Designing a minibinder against actophorin

A helix that displays nonpolar side chains among lysines poses a double problem for a binder, which must shield the greasy surface from water while leaving the charged groups solvated or paired. Actophorin from Lingula unguis presents such a site, and the binder here is a helical miniprotein of 70 residues. All structures are computed, as is every verdict on whether a mutation strengthens binding, weakens it or leaves it alone.

Target sequence: MSSMSGIKILPNVLEQYEKLQKKHELKYIIFKIGTPEGGKDDVIYVDCAEPSADKSQEEHYDDFLKKLQEKPGEGRYAVFDFDCGDNAVKIVFIAWVPDGIKVKQKMLYASSKEAIKAKLDGIKVYIQASDSSEITEEAVRAKCLEKSYR

Starting design: SIAKKIGINLELLMEEIGYEPLIMFEKNAKEFGVSEKELDDIYAKLWNSANGDKESYQELQKIADEYLNQ

In the starting model, binder residues I17, L22, Y43, L46 and W47 gather around M107 on the target helix. Binder Y43 also meets target V103 and K104, while W47 reaches target V103, K106 and A110. Binder Y19 lies against target G6, I7 and L108, and binder E26 forms a salt bridge with target K104. Each step mutates the running best and is compared with it.

Step 1 introduces G18->K/L46->V, and predicted affinity rises sharply. Loop position 18 only grazes target S111, whether as glycine or lysine. In binder helix 3, V46 rests against target M107 as the leucine did. The shorter branch may give the methionine more room, or replacing glycine may stiffen the loop, but the contacts do not separate the two effects. Both mutations enter the running best.

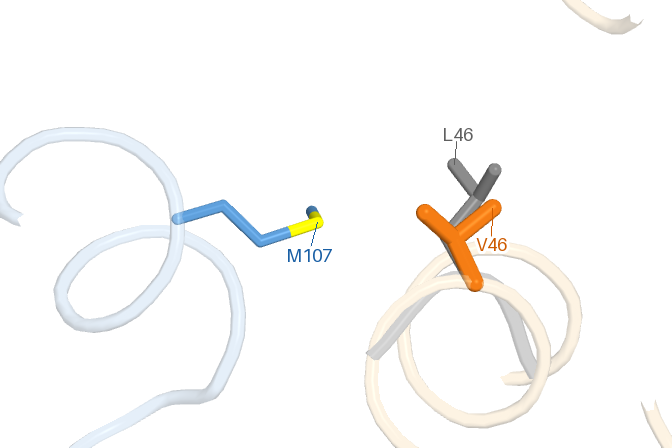
L46->V beside target M107, with the old side chain in gray, the new one in orange and the target in blue. The close-ups each come from a single predicted structure, whose polar contacts are dashed; only those that persist from model to model count as bonds in the text.

Step 2, I17->K/L22->I, is expected to give a much weaker binder. Loop residue I17 leans on target M107, whereas lysine finds no lasting partner. Position 22, in binder helix 2, keeps target M107 and L108. The lost nonpolar contact in the loop is the likelier cause, and the pair is discarded.

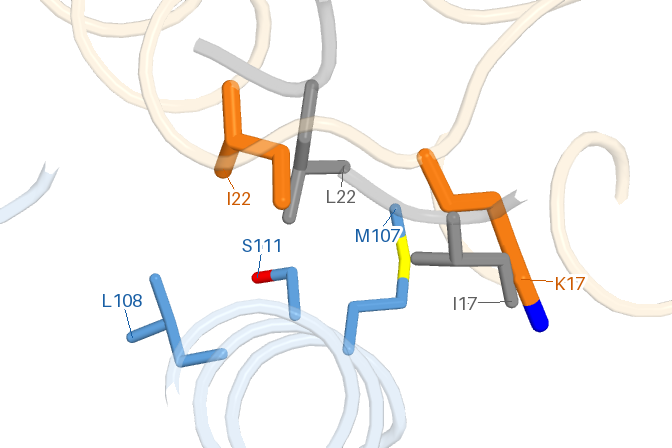
I17->K/L22->I with target M107, L108 and S111.

With E26->P in step 3, predicted affinity falls steeply. The glutamate in binder helix 2 lies along target K104 and pairs with its charge, but the proline variant cannot be placed reliably on the target. Proline has neither a charge nor a backbone amide hydrogen, so it probably disturbs the helix as well as removing the salt bridge. E26 stays.

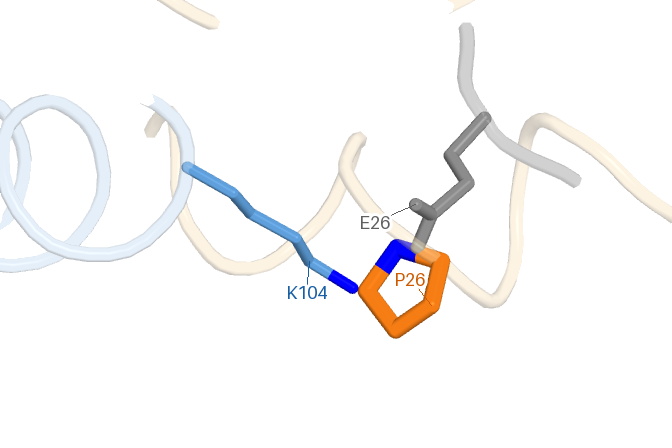
E26->P near target K104, with the variant overlaid on the earlier design's pose.

Step 4 tries V46->M, which is expected to hurt badly. The new methionine still meets target M107, but binder L22 loses its contact with target L108. A longer side chain here may crowd M107 and shift the neighboring binder helix. Valine is retained.

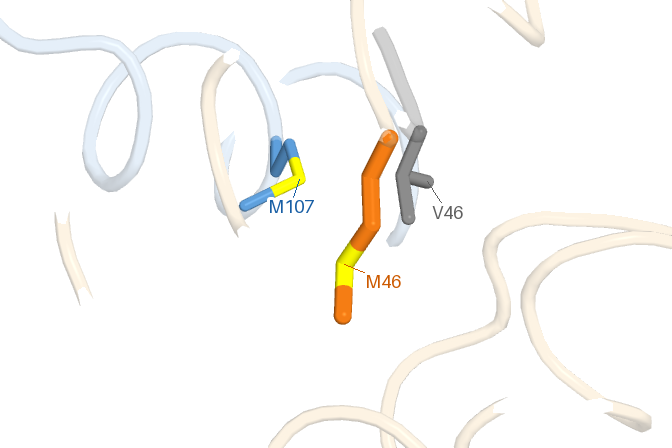
V46->M next to target M107.

In step 5 the mutation is L22->I alone, and predicted affinity rises. Both isomers contact target M107 and L108, so the partners do not explain the gain; moving the branch nearer the backbone may improve the fit. The result also points to I17->K as the damaging half of step 2, showing how a pair can conceal a useful mutation. I22 joins the running best.

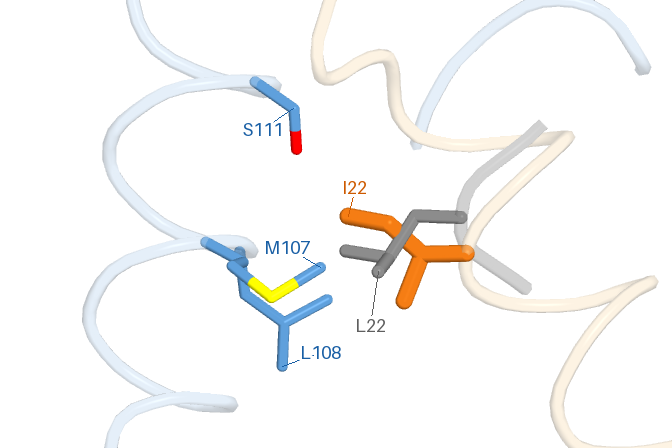
L22->I with target M107, L108 and S111.

Step 6 combines L13->D/E20->S, and the variant is expected to be a far weaker binder. Beforehand, L13 in binder helix 1 just brushes target M107, and E20 in helix 2 rests on target M4. Afterward the model offers no dependable arrangement of the complex, so this step cannot apportion the loss. Neither mutation is kept.

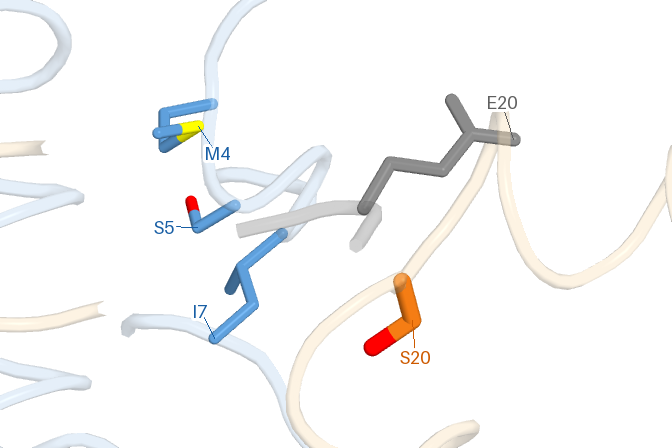
E20->S near target M4, S5 and I7.

Step 7, E36->T/A44->T, leaves predicted affinity about where it was. Both positions lie in binder helix 3. Residue 36 has no persistent target contact in either form, and residue 44 remains at the fringe of target V103. Such peripheral positions appear to tolerate threonine, and the running best is unchanged.

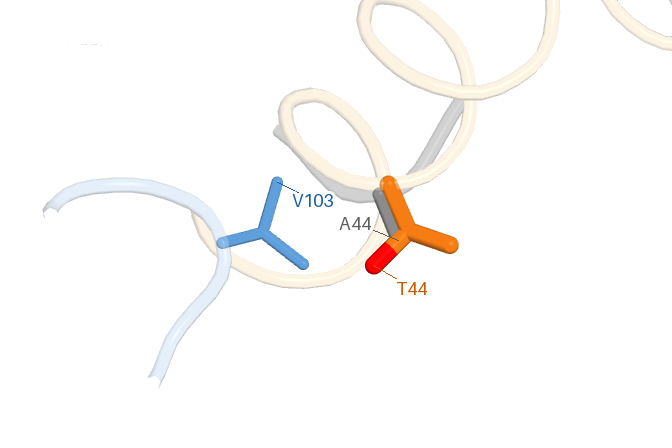
A44->T beside target V103.

After K18->P/A44->K in step 8, predicted affinity drops greatly. The mutated residues still skim target S111 and V103, respectively, yet binder I22 parts from target L108. Proline may reshape the loop leading into helix 2, or the new lysine may be unwelcome near a lysine-rich target helix. The pair is set aside.

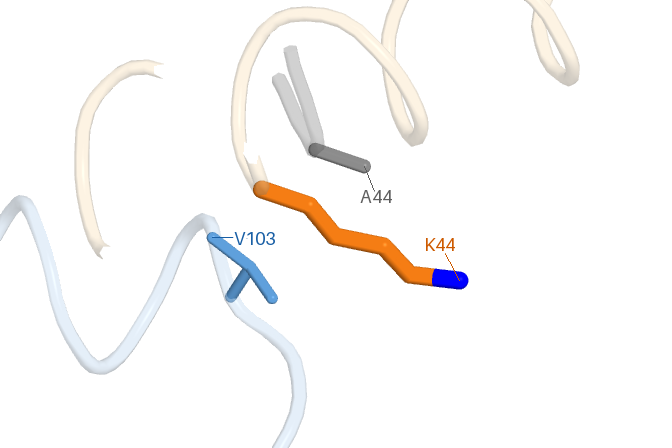
A44->K beside target V103.

Step 9 makes I17->T/Y43->L, a change expected to hurt considerably. T17 still reaches target M107, though with a more polar side chain. In binder helix 3, the Y43 ring spans target V103, K104 and M107, whereas leucine keeps only M107. Binder I22 also loses target L108. Reduced coverage is a plausible cause, though either mutation could contribute, and I17 and Y43 remain.

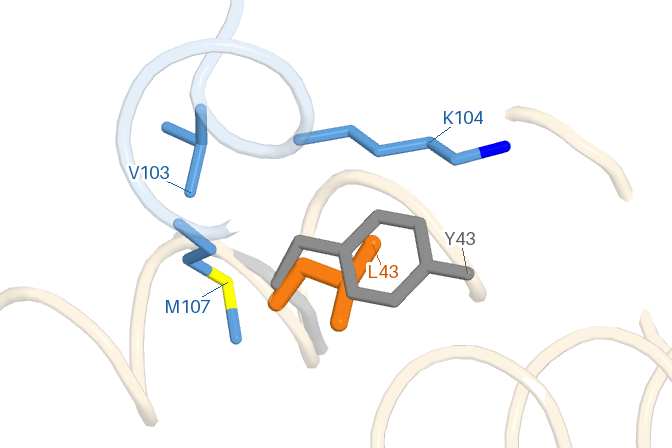
Y43->L with target V103, K104 and M107.

Step 10 is I22->V, and predicted affinity falls sharply. Valine keeps target M107 but no longer reaches target L108. It branches just as isoleucine does and is one carbon smaller, so branching alone cannot account for step 5. The position appears to need both the reach that leucine and isoleucine share and the shape of the latter. I22 is retained.

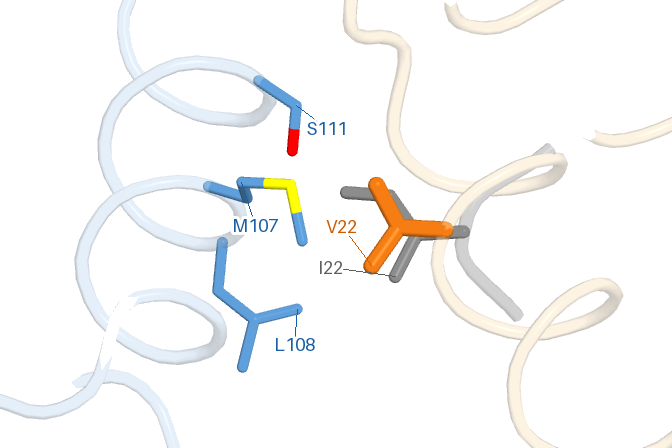
I22->V with target M107, L108 and S111.

The aromatic exchange Y43->W/W47->Y in step 11 is expected to yield a much weaker binder. W43 preserves the contacts with target V103, K104 and M107. One turn along binder helix 3, Y47 holds target V103 and K106 but gives up M107 and A110. The smaller ring probably covers too little, although extra bulk at 43 may also matter. The original rings stay.

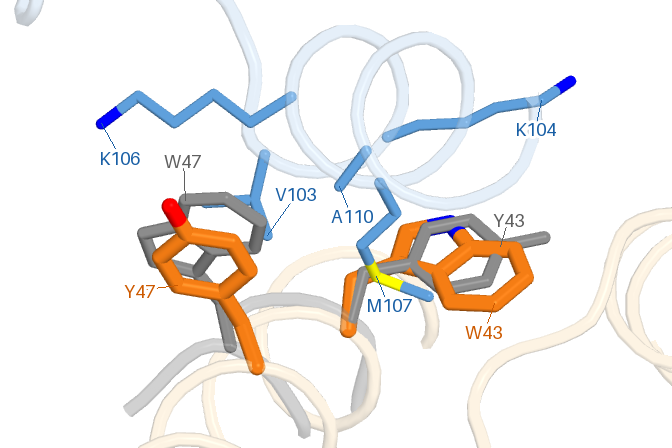
Y43->W/W47->Y against target V103, K104, K106, M107 and A110.

Step 12, E20->Q, makes no appreciable difference to predicted affinity. The glutamate's contact with target M4 loosens to a glancing approach to M4 and S5. Neither the charge nor that contact seems to contribute much, and the running best keeps E20.

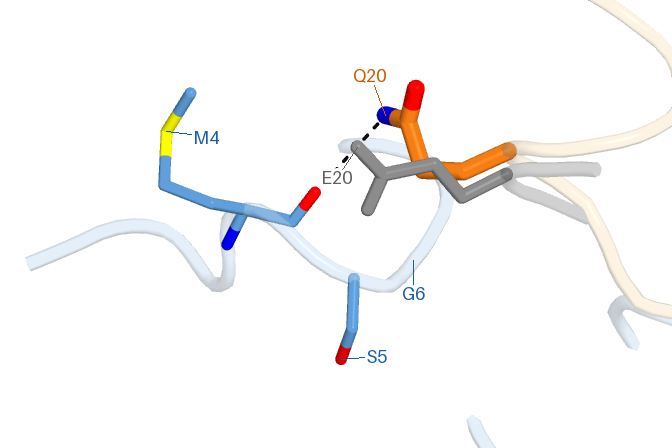
E20->Q near target M4, S5 and G6.

Step 13 takes L13->D by itself, and predicted affinity plunges. The leucine makes only marginal contact with target M107, yet the aspartate variant has no well-defined position on the target. Leucine may support the binder's own nonpolar core, where burying a charge would be costly. This mutation is enough to account for step 6, leaving the effect of E20->S unknown. L13 stays.

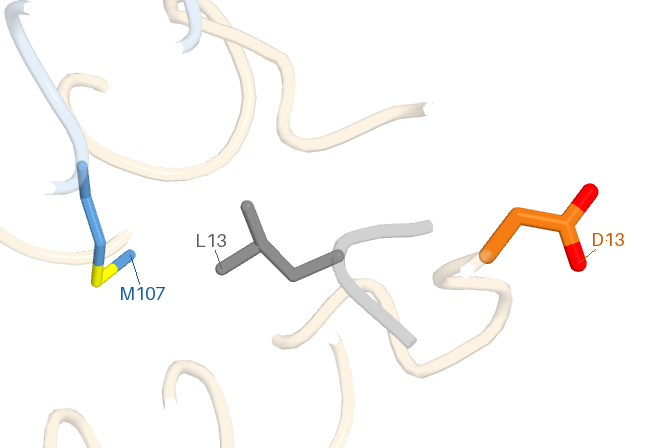
L13->D near target M107, with the variant superimposed on the earlier design's pose.

With E26->D in step 14, predicted affinity is essentially unchanged. The shorter acid still lies against target K104 and keeps the salt bridge. Elsewhere, binder D40 pairs with target K102, while binder K30 comes close to the like charge of target K104. The attraction and repulsion may offset each other. The running best stands.

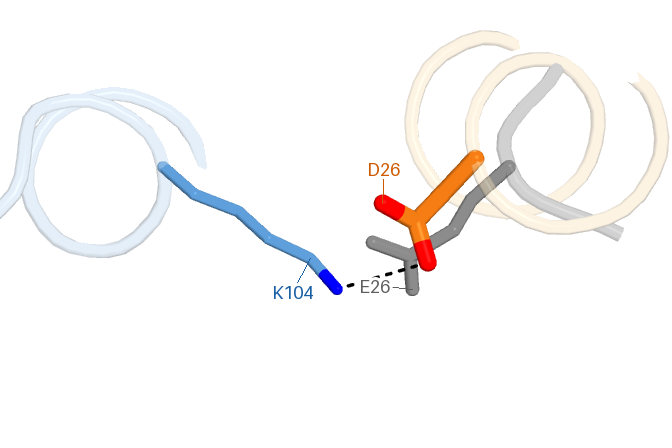
E26->D beside target K104.

Step 15 tests L13->F/E36->D, which is expected to hurt substantially. Phenylalanine presses on target M107, which leucine hardly reached, and position 36 still has no regular partner. The contacts do not explain the loss, though the ring might crowd the methionine or the binder's core. An added contact need not be a benefit, and both mutations are dropped.

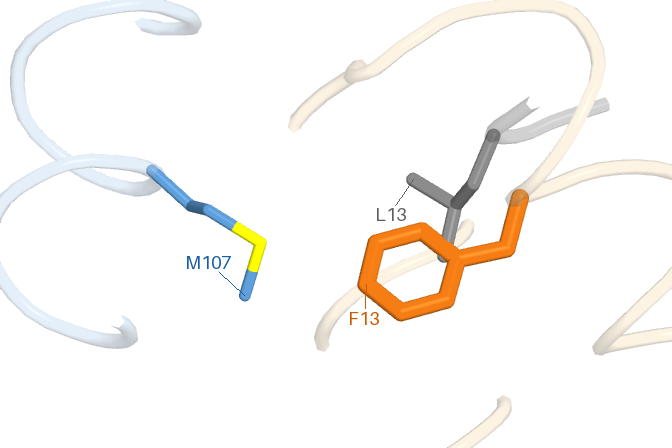
L13->F next to target M107.

Step 16, Y19->F/E26->D, is expected to give a stronger binder. In binder helix 2, F19 keeps target I7 and L108 and trades target G6 for D42. Binder D26 holds its salt bridge to target K104, with binder K30 again nearby, and binder E36 and D40 both pair with target K102. Since E26->D alone was neutral, the gain probably comes from Y19->F or from the combination. Removing the hydroxyl may let the ring settle more comfortably against its nonpolar neighbors. Both mutations are carried forward.

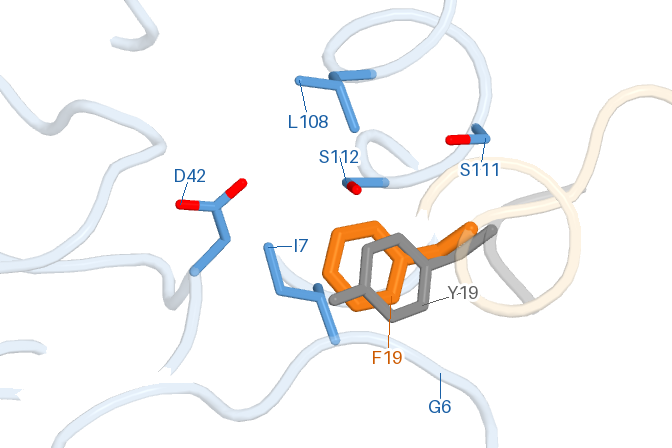
Y19->F among target G6, I7, D42, L108, S111 and S112.

The best design overall carries G18->K/Y19->F/L22->I/E26->D/L46->V. Its interface is modelled with confidence, and its predicted affinity is far above that of the start.

Final design: SIAKKIGINLELLMEEIKFEPIIMFDKNAKEFGVSEKELDDIYAKVWNSANGDKESYQELQKIADEYLNQ

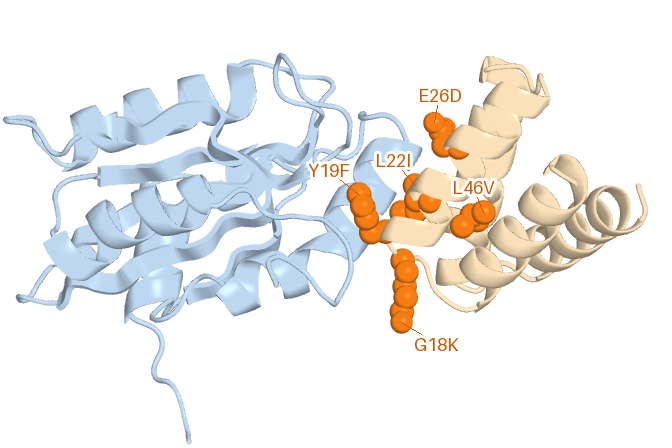
The final complex, with the target in pale blue, the binder in pale orange and the side chains that differ from the start as orange spheres.

Against this target, the predictions favor a closely fitted nonpolar pocket around target M107. On the binder, that means isoleucine at 17, isoleucine at 22 to reach target L108 as well, and a compact valine at 46, whose benefit is seen only together with K18. They favor tyrosine at 43 and tryptophan at 47 across the target helix, phenylalanine at 19 against target I7 and L108, and leucine at 13 in support.

At the rim, the predictions favor an acid of either length at binder position 26 to meet target K104. Binder acids at 36 and 40 can pair with target K102, though their benefit is not established. The changes to avoid are charge at binder positions 13 or 17, proline at 26, extra length at 46 and a shortened side chain at 22, and, less certainly, a ring at 13 or smaller residues at 43 and 47.